Changes to a minibinder against an archaeal cupin protein

The target was a cupin type-2 domain-containing protein from Archaea.

Target sequence: MSRIEVVRGSELGVGDSTQGIIRRKAFDSETAIVSLSQVAPGIVSGWHHHGTRQLYGFIVSGRLQLEYFLSKQEIADLNVGDFFYIPAELVHRDLNPNKDRELVVVNILVGSGPAVINVDSPSGKIR

Starting minibinder sequence: SEEEEIYEELREVIREEFGEELSPEEQEELAEILMRHLRRGNYSEKAMAEVRERFPGKPEDFYKELVFYYSGFRALVEQARRRAARR

Computed backbone of the complex, before any changes:
């Protein structure tokens, strides 16, 4: 019989890394990864996407700027208490604009495949 | 519709970003391939399999750049469909 499974914040597993982001996992199942991201003050992360996984996020503390491109540069600016959604295969990077406060984000990655795919650039049109 | 406007923008991006590498006929064929996969909701791997089959022998940067644009347009189409479904 299955019980309610609890993972303590001090017992999180190692998650896949991106330059500038420390990730730790609470759950890793066939259908979802639940993880915590930490970004130090002033840090700009490497570019990445989540393969075919869809990402639902929540800002626990700090401020997050997500930089991504469609036809042109886009920035989503997020504060404590905000929820957000990153579609599958969308290349983005995380910016913590606060100079003295850590960014902490809960992520739920839905689907299967790699949790993160790091890339050298968003392939082409960054200016 | 919002979705049809997205497909029109895709054609323009192909012309603007790949017009020096592809003939007008090739640009149209590429657009039709990508739009067909976008309409079906396919992820980039499946779309690019058909692109590589039809346009073999391009530099890898050609395909990487297409994946970048395709992924962005796929996100736009998904968002447009979510908005339409709420109405």
């Amino acid at each position: 019989m299955s019980r309610i499974e609890v993972v303590r914040g001090s017992e999180l597993g190692v998650g896949d890394s991106t330059q500038g982001i420390i990730r730790r996992k609470a759950f890793d199942s066939e259908t979802a990864i639940v993880s915590l991201s930490q970004v130090a003050p002033g840090i700009v992360s490497g570019w990445h996407h989540h393969g075919t996984r869809q990402l639902y996020g929540f800002i626990v503390s700090g401020r997050l700027q997500l930089e991504y491109f469609l036809s042109k540069q886009e920035i989503a600016d997020l504060n404590v208490g905000d929820f957000f959604y990153i579609p599958a295969e969308l290349v983005h990077r995380d910016l913590n604009p606060n100079k003295d406060r850590e960014l902490v984000v809960v992520n739920i990655l839905v689907g299967s495949g790699p949790a993160v795919i790091n890339v050298d650039s968003p392939s082409g049109k960054i200016r | 519709s919002e979705e049809e406007e997205i497909y029109e923008e895709l054609r323009e991006v192909i012309r603007e970003e790949f017009g020096e590498e592809l003939s007008p006929e090739e640009q149209e064929e590429l657009a039709e391939i990508l739009m067909r996969h976008l309409r079906r909701g396919n992820y980039s791997e499946k779309a690019m399999a058909e692109v590589r089959e039809r346009f073999p022998g391009k530099p890898e940067d050609f395909y990487k750049e297409l994946v970048f644009y395709y992924s962005g347009f796929r996100a736009l189409v998904e968002q447009a469909r979510r908005r339409a479904a709420r109405r």

Every structure and every effect on binding described here was predicted by computation rather than measured.

The first step, p.Phe68Glu, scored below the starting design, which remained the incumbent, or best design so far. Phe68, in the binder's fourth helix, had rested against target Phe69 and Pro122. With glutamate the binder could not be placed reliably, probably because a charge suited those nonpolar rings poorly.

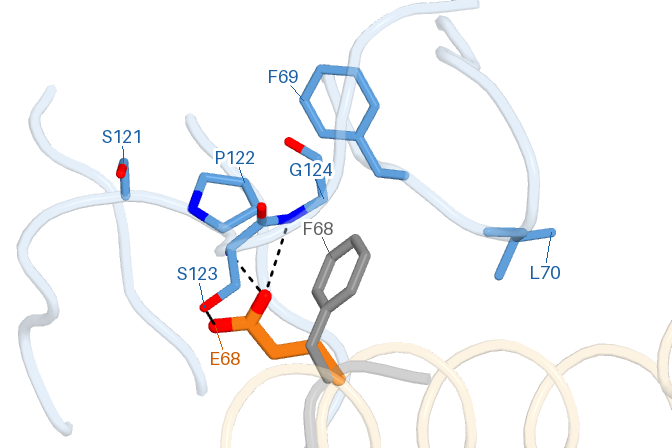
The p.Phe68Glu change near target Phe69 and Pro122, with the old side chain gray, the new one orange and target residues blue. Only one of the repeated predictions is pictured each time, with dashes for its possible hydrogen bonds; the description keeps to bonds found in a majority of the models.

Next, p.Tyr43Ser scored far above the start and became the incumbent. The binder's loop tyrosine had lain against target Thr52, Ala88 and Glu89, whereas serine only grazed Glu89. Binder Ser44 and Ser71 lost their hydrogen bonds to that glutamate, but binder Asp61 gained contact with target Pro122 and the Ser123 backbone, and binder Lys64 reached target Asp120. Removing the bulky ring may have let the fourth helix settle more favorably.

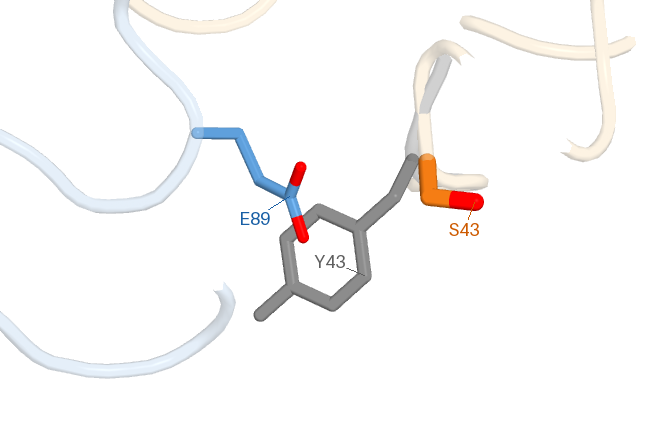
The p.Tyr43Ser change beside target Glu89, with the old binder laid onto the new pose.

The change p.Phe68Thr scored far below the new incumbent, in which binder Phe68 nestled among target Trp47, Phe69, Val91, Val119, Pro122 and Ile126. No dependable complex emerged with threonine, which was probably too short and polar for this hydrophobic pocket.

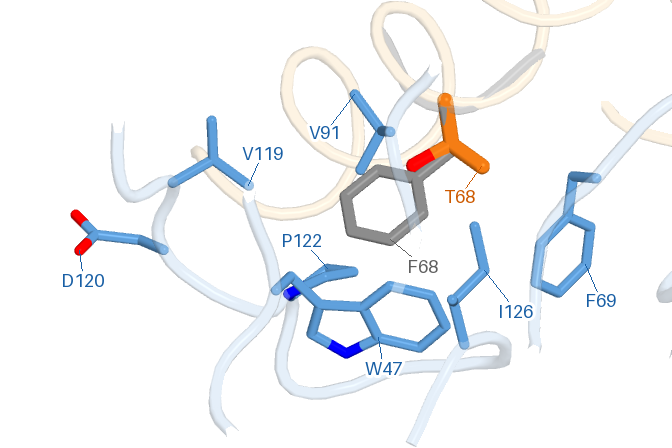
The p.Phe68Thr variant on the earlier pose, among target Trp47, Phe69 and Val91.

Together, p.Glu65Leu/p.Arg74Ala scored far below the incumbent. In the fourth helix, Leu65 still touched target Pro122 but lacked the glutamate's contact with Ile126 and its hydrogen bond to the Lys125 backbone. Ala74 gave up the arginine's packing against target Glu89. Contacts gained elsewhere apparently did not compensate, though neither change could be blamed alone.

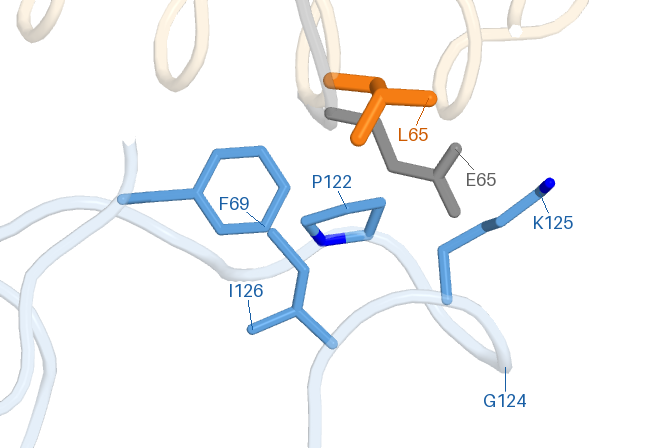
The p.Glu65Leu change near target Pro122, Lys125 and Ile126.

With p.Glu25Asp/p.Ser71Thr/p.Gln79Leu, the design scored far below the incumbent, and its placement was uncertain. Of the replaced residues, only binder Ser71 had made steady contact, fitting against target Leu90 and Val91 and hydrogen bonding to the Val91 backbone. Threonine's extra methyl may have crowded that site, but this step did not isolate it.

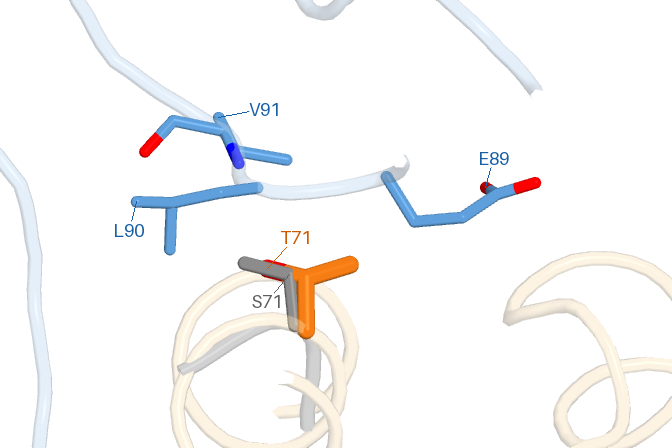
The p.Ser71Thr change on the earlier pose, beside target Glu89, Leu90 and Val91.

The step p.Phe68Met scored about level with the incumbent and was not carried forward. Methionine kept the ring's target partners except Val119, suggesting that a large, flexible hydrophobic side chain could stand in for an aromatic one.

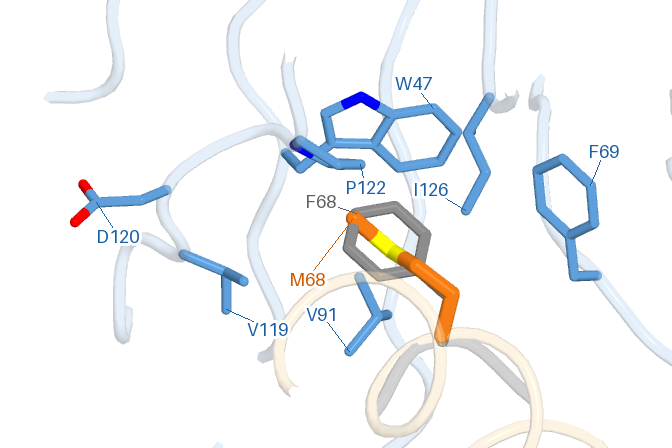
The p.Phe68Met change among target Trp47, Phe69, Val91 and Pro122.

The combination p.Glu17Trp/p.Ser43Tyr/p.Lys64Met scored far below the incumbent. Trp17, in the first helix, traded a salt bridge to target Lys125 for packing against Lys125 and Arg127, while Met64 lost hold of target Asp120 and Pro122. Tyr43 recovered its original partners and binder Asp61 lost its newer ones, so the earlier rearrangement appeared partly undone.

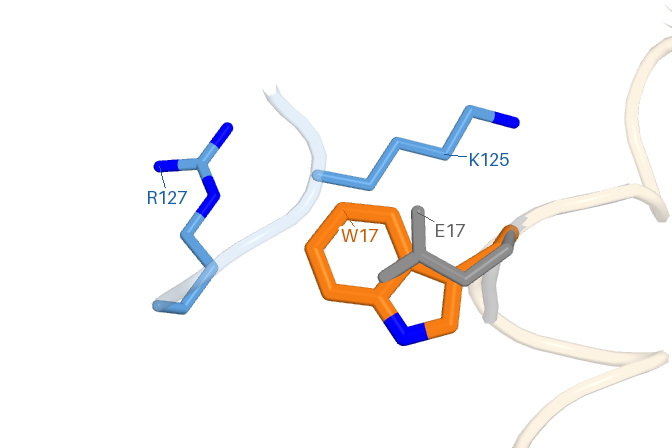
The p.Glu17Trp change near target Lys125 and Arg127, with the old binder laid onto the new pose.

In the fourth helix, p.Val67Ala/p.Phe68Gln/p.Tyr69Phe scored far below the incumbent and yielded no trustworthy arrangement. Binder Val67 had only brushed target Val91, and binder Tyr69 had leaned on target Phe69 and Ser71. Putting polar glutamine in the hydrophobic pocket was a plausible cause, although the flanking changes may have contributed.

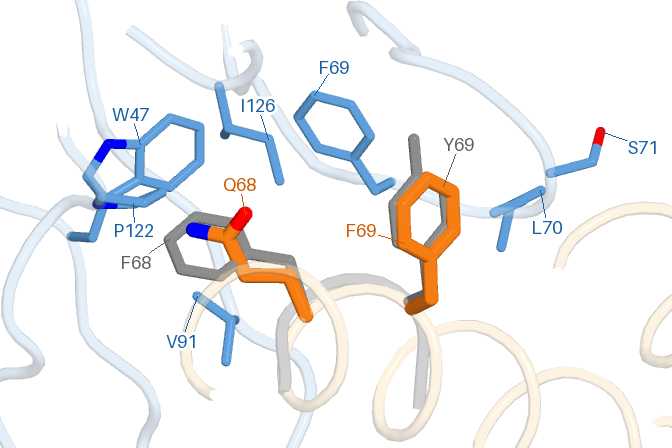
The p.Phe68Gln/p.Tyr69Phe changes on the earlier pose, near target Trp47, Phe69 and Ser71.

The pair p.Glu17Gln/p.Phe68Tyr scored far below the incumbent, with no reliable docking. Glutamine removed the charge behind the salt bridge to target Lys125, and tyrosine added a hydroxyl to the ring that had filled the pocket. Either could have mattered.

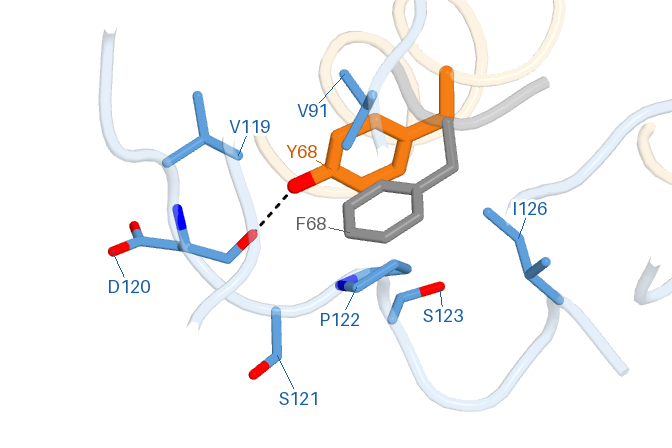
The p.Phe68Tyr change near target Val91, Val119 and Pro122.

On its own, p.Phe68Tyr also scored far below the incumbent. Tyrosine kept the phenylalanine's partners and added a hydrogen bond to the target Asp120 backbone, while binder Glu17 lost its salt bridge to target Lys125. These contacts hardly explained so large a drop; burying the hydroxyl may have cost more than its bond repaid.

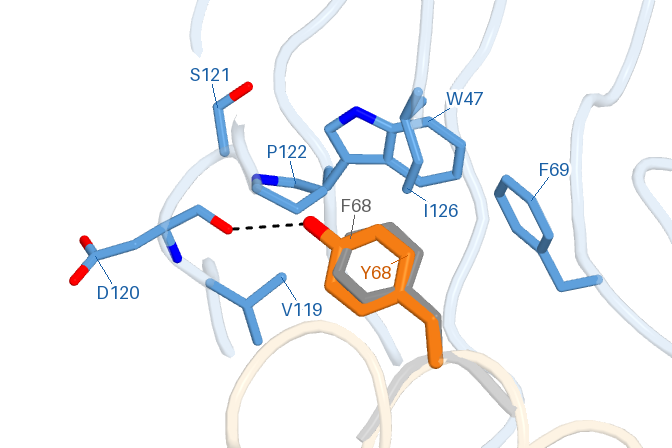
The p.Phe68Tyr change beside target Trp47, Phe69 and Asp120.

With p.Ser71Asn, the binder scored far below the incumbent and could not be positioned with confidence. Asparagine can form hydrogen bonds, but it was probably too large to approach the target Val91 backbone as serine had.

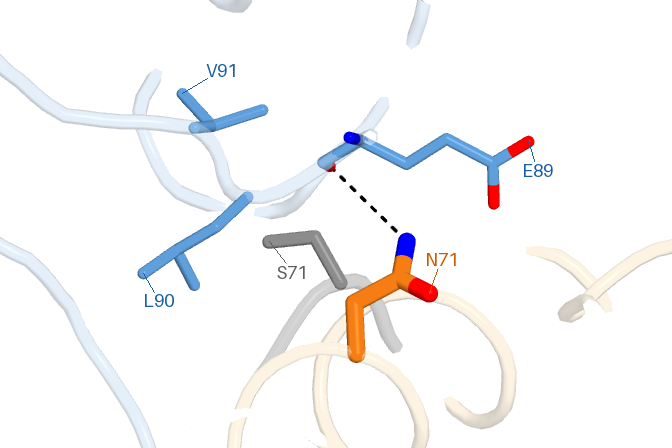
The p.Ser71Asn change next to target Glu89, Leu90 and Val91.

The change p.Lys64His scored below the incumbent. Histidine gained hydrogen bonds to the backbone of target Asp120 and Ser121 but lost the lysine's packing against Pro122, and binder Asp61 let go of target Pro122 and Ser123. Lysine's long, flexible chain may have seated this end of the helix better.

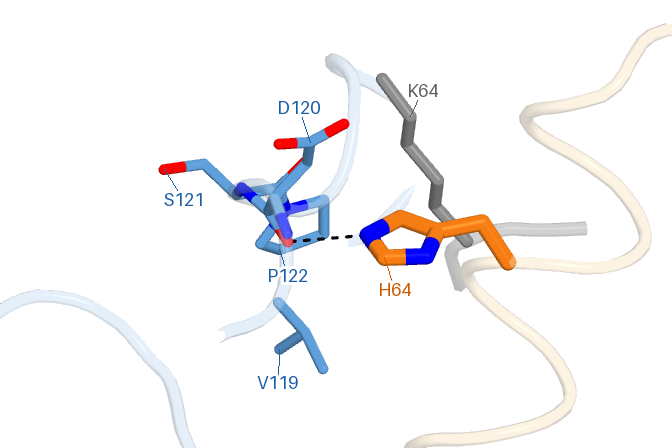
The p.Lys64His change beside target Asp120, Ser121 and Pro122.

Then p.Lys58His/p.Ser71Val scored far below the incumbent, leaving the binding geometry unresolved. Binder Lys58, in a loop, had made no lasting contact. Valine at 71 added a branch and removed the hydroxyl that could bond to target Val91, again suggesting a need for a small polar residue there.

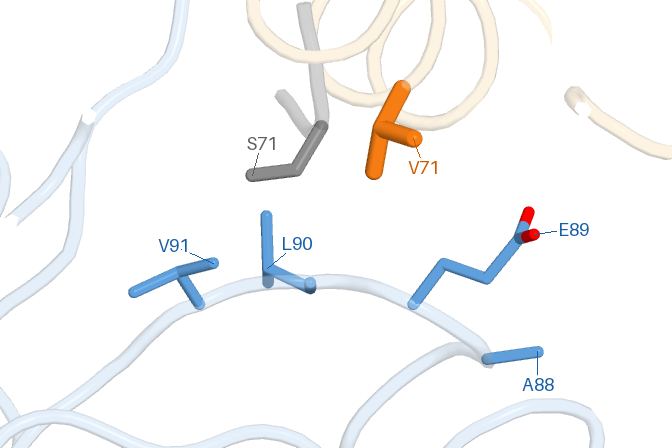
The p.Ser71Val change near target Ala88, Leu90 and Val91.

The loop changes p.Leu22Val/p.Asn42Ser scored above the incumbent, and both were carried forward. Neither position touched the target steadily before or after, and binder Glu17 lost its salt bridge to target Lys125. The contacts did not explain the gain, but they suggested that this bridge was dispensable.

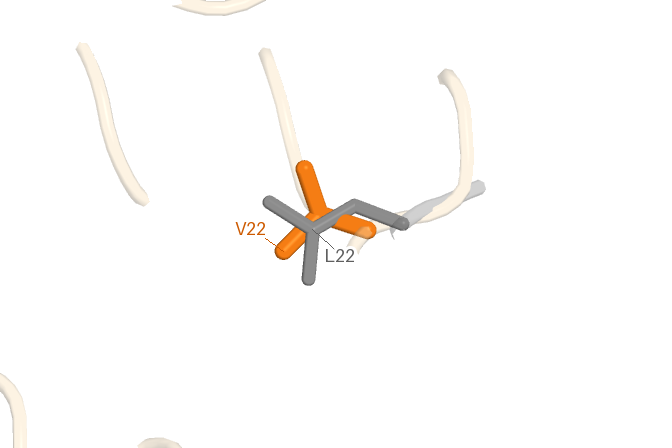
The p.Leu22Val change, with no target residue close enough to draw.

The step p.Glu9Gln/p.Glu65Trp/p.Phe73Ala scored above that design and replaced it as incumbent. Binder positions 9 and 73 both released target Ser71. Trp65 lay against target Phe69, Pro122 and Ile126, and hydrogen bonded to the backbone of Gly124 instead of Lys125. Binder Phe18 and Glu21 gained contact with target Ile126, and binder Glu20 with Arg127, while binder Phe68 lost target Val119 and Ile126. Tryptophan's broad ring and hydrogen bond donor plausibly suited this surface, but its contribution was not isolated.

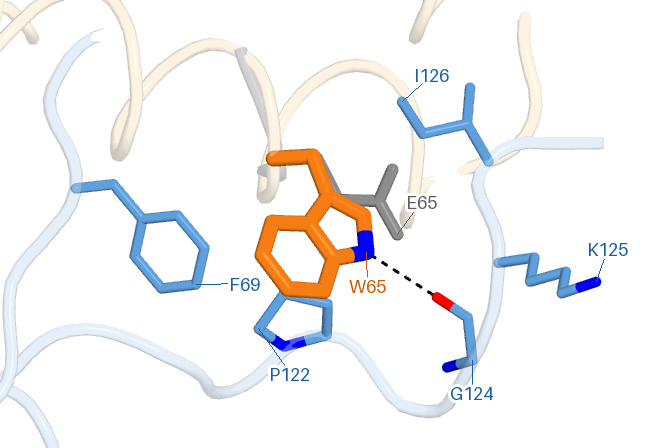
The p.Glu65Trp change among target Phe69, Pro122, Gly124 and Ile126.

The pair p.Glu21Trp/p.Ser43His scored below the incumbent. His43 packed against target Glu89 and hydrogen bonded to it, but Trp21 lost the glutamate's contacts with target Ile126 and Arg127. Binder Phe18, Glu20 and Phe62 also lost packing against that tail. A looser hold on the tail, renewed bulk at 43, or both may have been responsible.

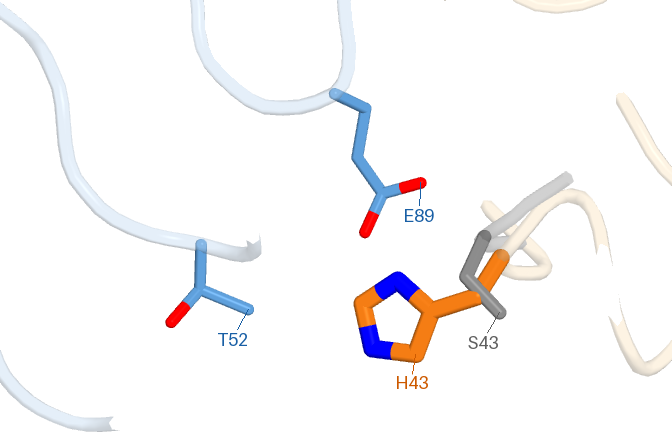
The p.Ser43His change near target Thr52 and Glu89.

With p.Asp61Asn, the design scored about the same, and the incumbent stayed. Asparagine kept the packing against target Pro122 and the hydrogen bonds to Ser123, losing the bond to the Gly124 backbone. A negative charge therefore seemed unnecessary here.

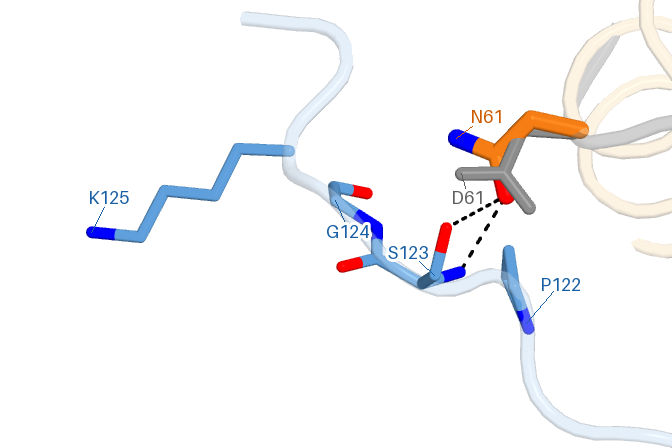
The p.Asp61Asn change beside target Pro122, Ser123 and Gly124.

The neighboring change p.Phe62Val scored roughly even with the incumbent and was not kept. Valine no longer reached target Ile126, and binder Glu20 and Glu21 stopped packing against target Arg127, so those contacts appeared to contribute little.

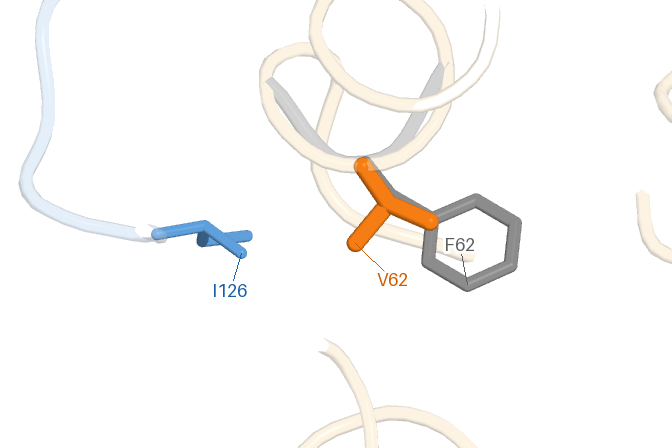
The p.Phe62Val change near target Ile126.

The combination p.Ser43Asp/p.Phe62Leu/p.Phe68Pro scored far below the incumbent and gave no credible complex. Proline removed the ring that had met target Trp47, Phe69, Val91 and Pro122, and may have distorted the helix. Asp43 might also have repelled target Glu89. Leu62 seemed a less likely cause, since valine had been tolerated there.

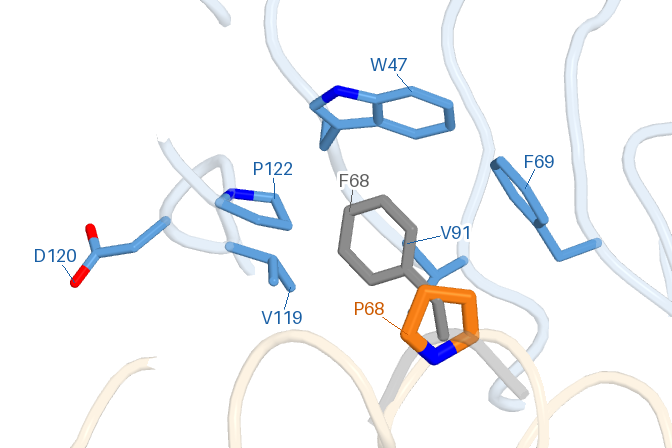
The p.Phe68Pro change on the earlier pose, among target Trp47, Phe69, Val91 and Pro122.

The best design overall carried p.Glu9Gln/p.Leu22Val/p.Asn42Ser/p.Tyr43Ser/p.Glu65Trp/p.Phe73Ala. It scored far above the start, and its interface was predicted with confidence.

Final sequence: SEEEEIYEQLREVIREEFGEEVSPEEQEELAEILMRHLRRGSSSEKAMAEVRERFPGKPEDFYKWLVFYYSGARALVEQARRRAARR

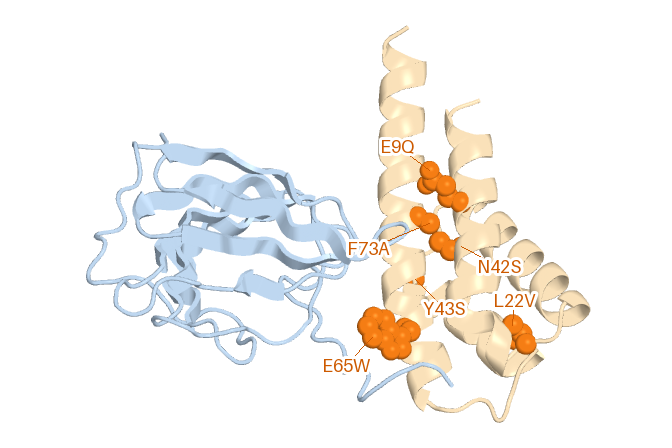
The whole final complex, with the target pale blue, the binder pale orange and side chains that differ from the start as orange spheres.

The predictions favored an interface carried by the binder's fourth helix. Position 68 called for a large nonpolar side chain, phenylalanine or methionine, against target Trp47, Phe69, Val91 and Pro122, and position 71 for a small serine bonded to the target Val91 backbone. Along the target's tail, they favored lysine over histidine at binder position 64 and accepted either aspartate or asparagine as a hydrogen bonding partner at 61. Binder Trp65 fitted there too, although it was favored only as part of a combined change. Farther along the helix, binder Arg74, Ala75, Leu76 and Arg82 met target Glu89, Pro87, Leu70 and Tyr85 respectively, but none was tested alone.

In the binder's loop, the predictions strongly favored a small serine over tyrosine at 43. They disfavored glutamate, threonine and even tyrosine at 68, and asparagine at 71. Glutamine or proline at 68 and branched residues at 71 also looked worth avoiding, on the weaker evidence of combined changes.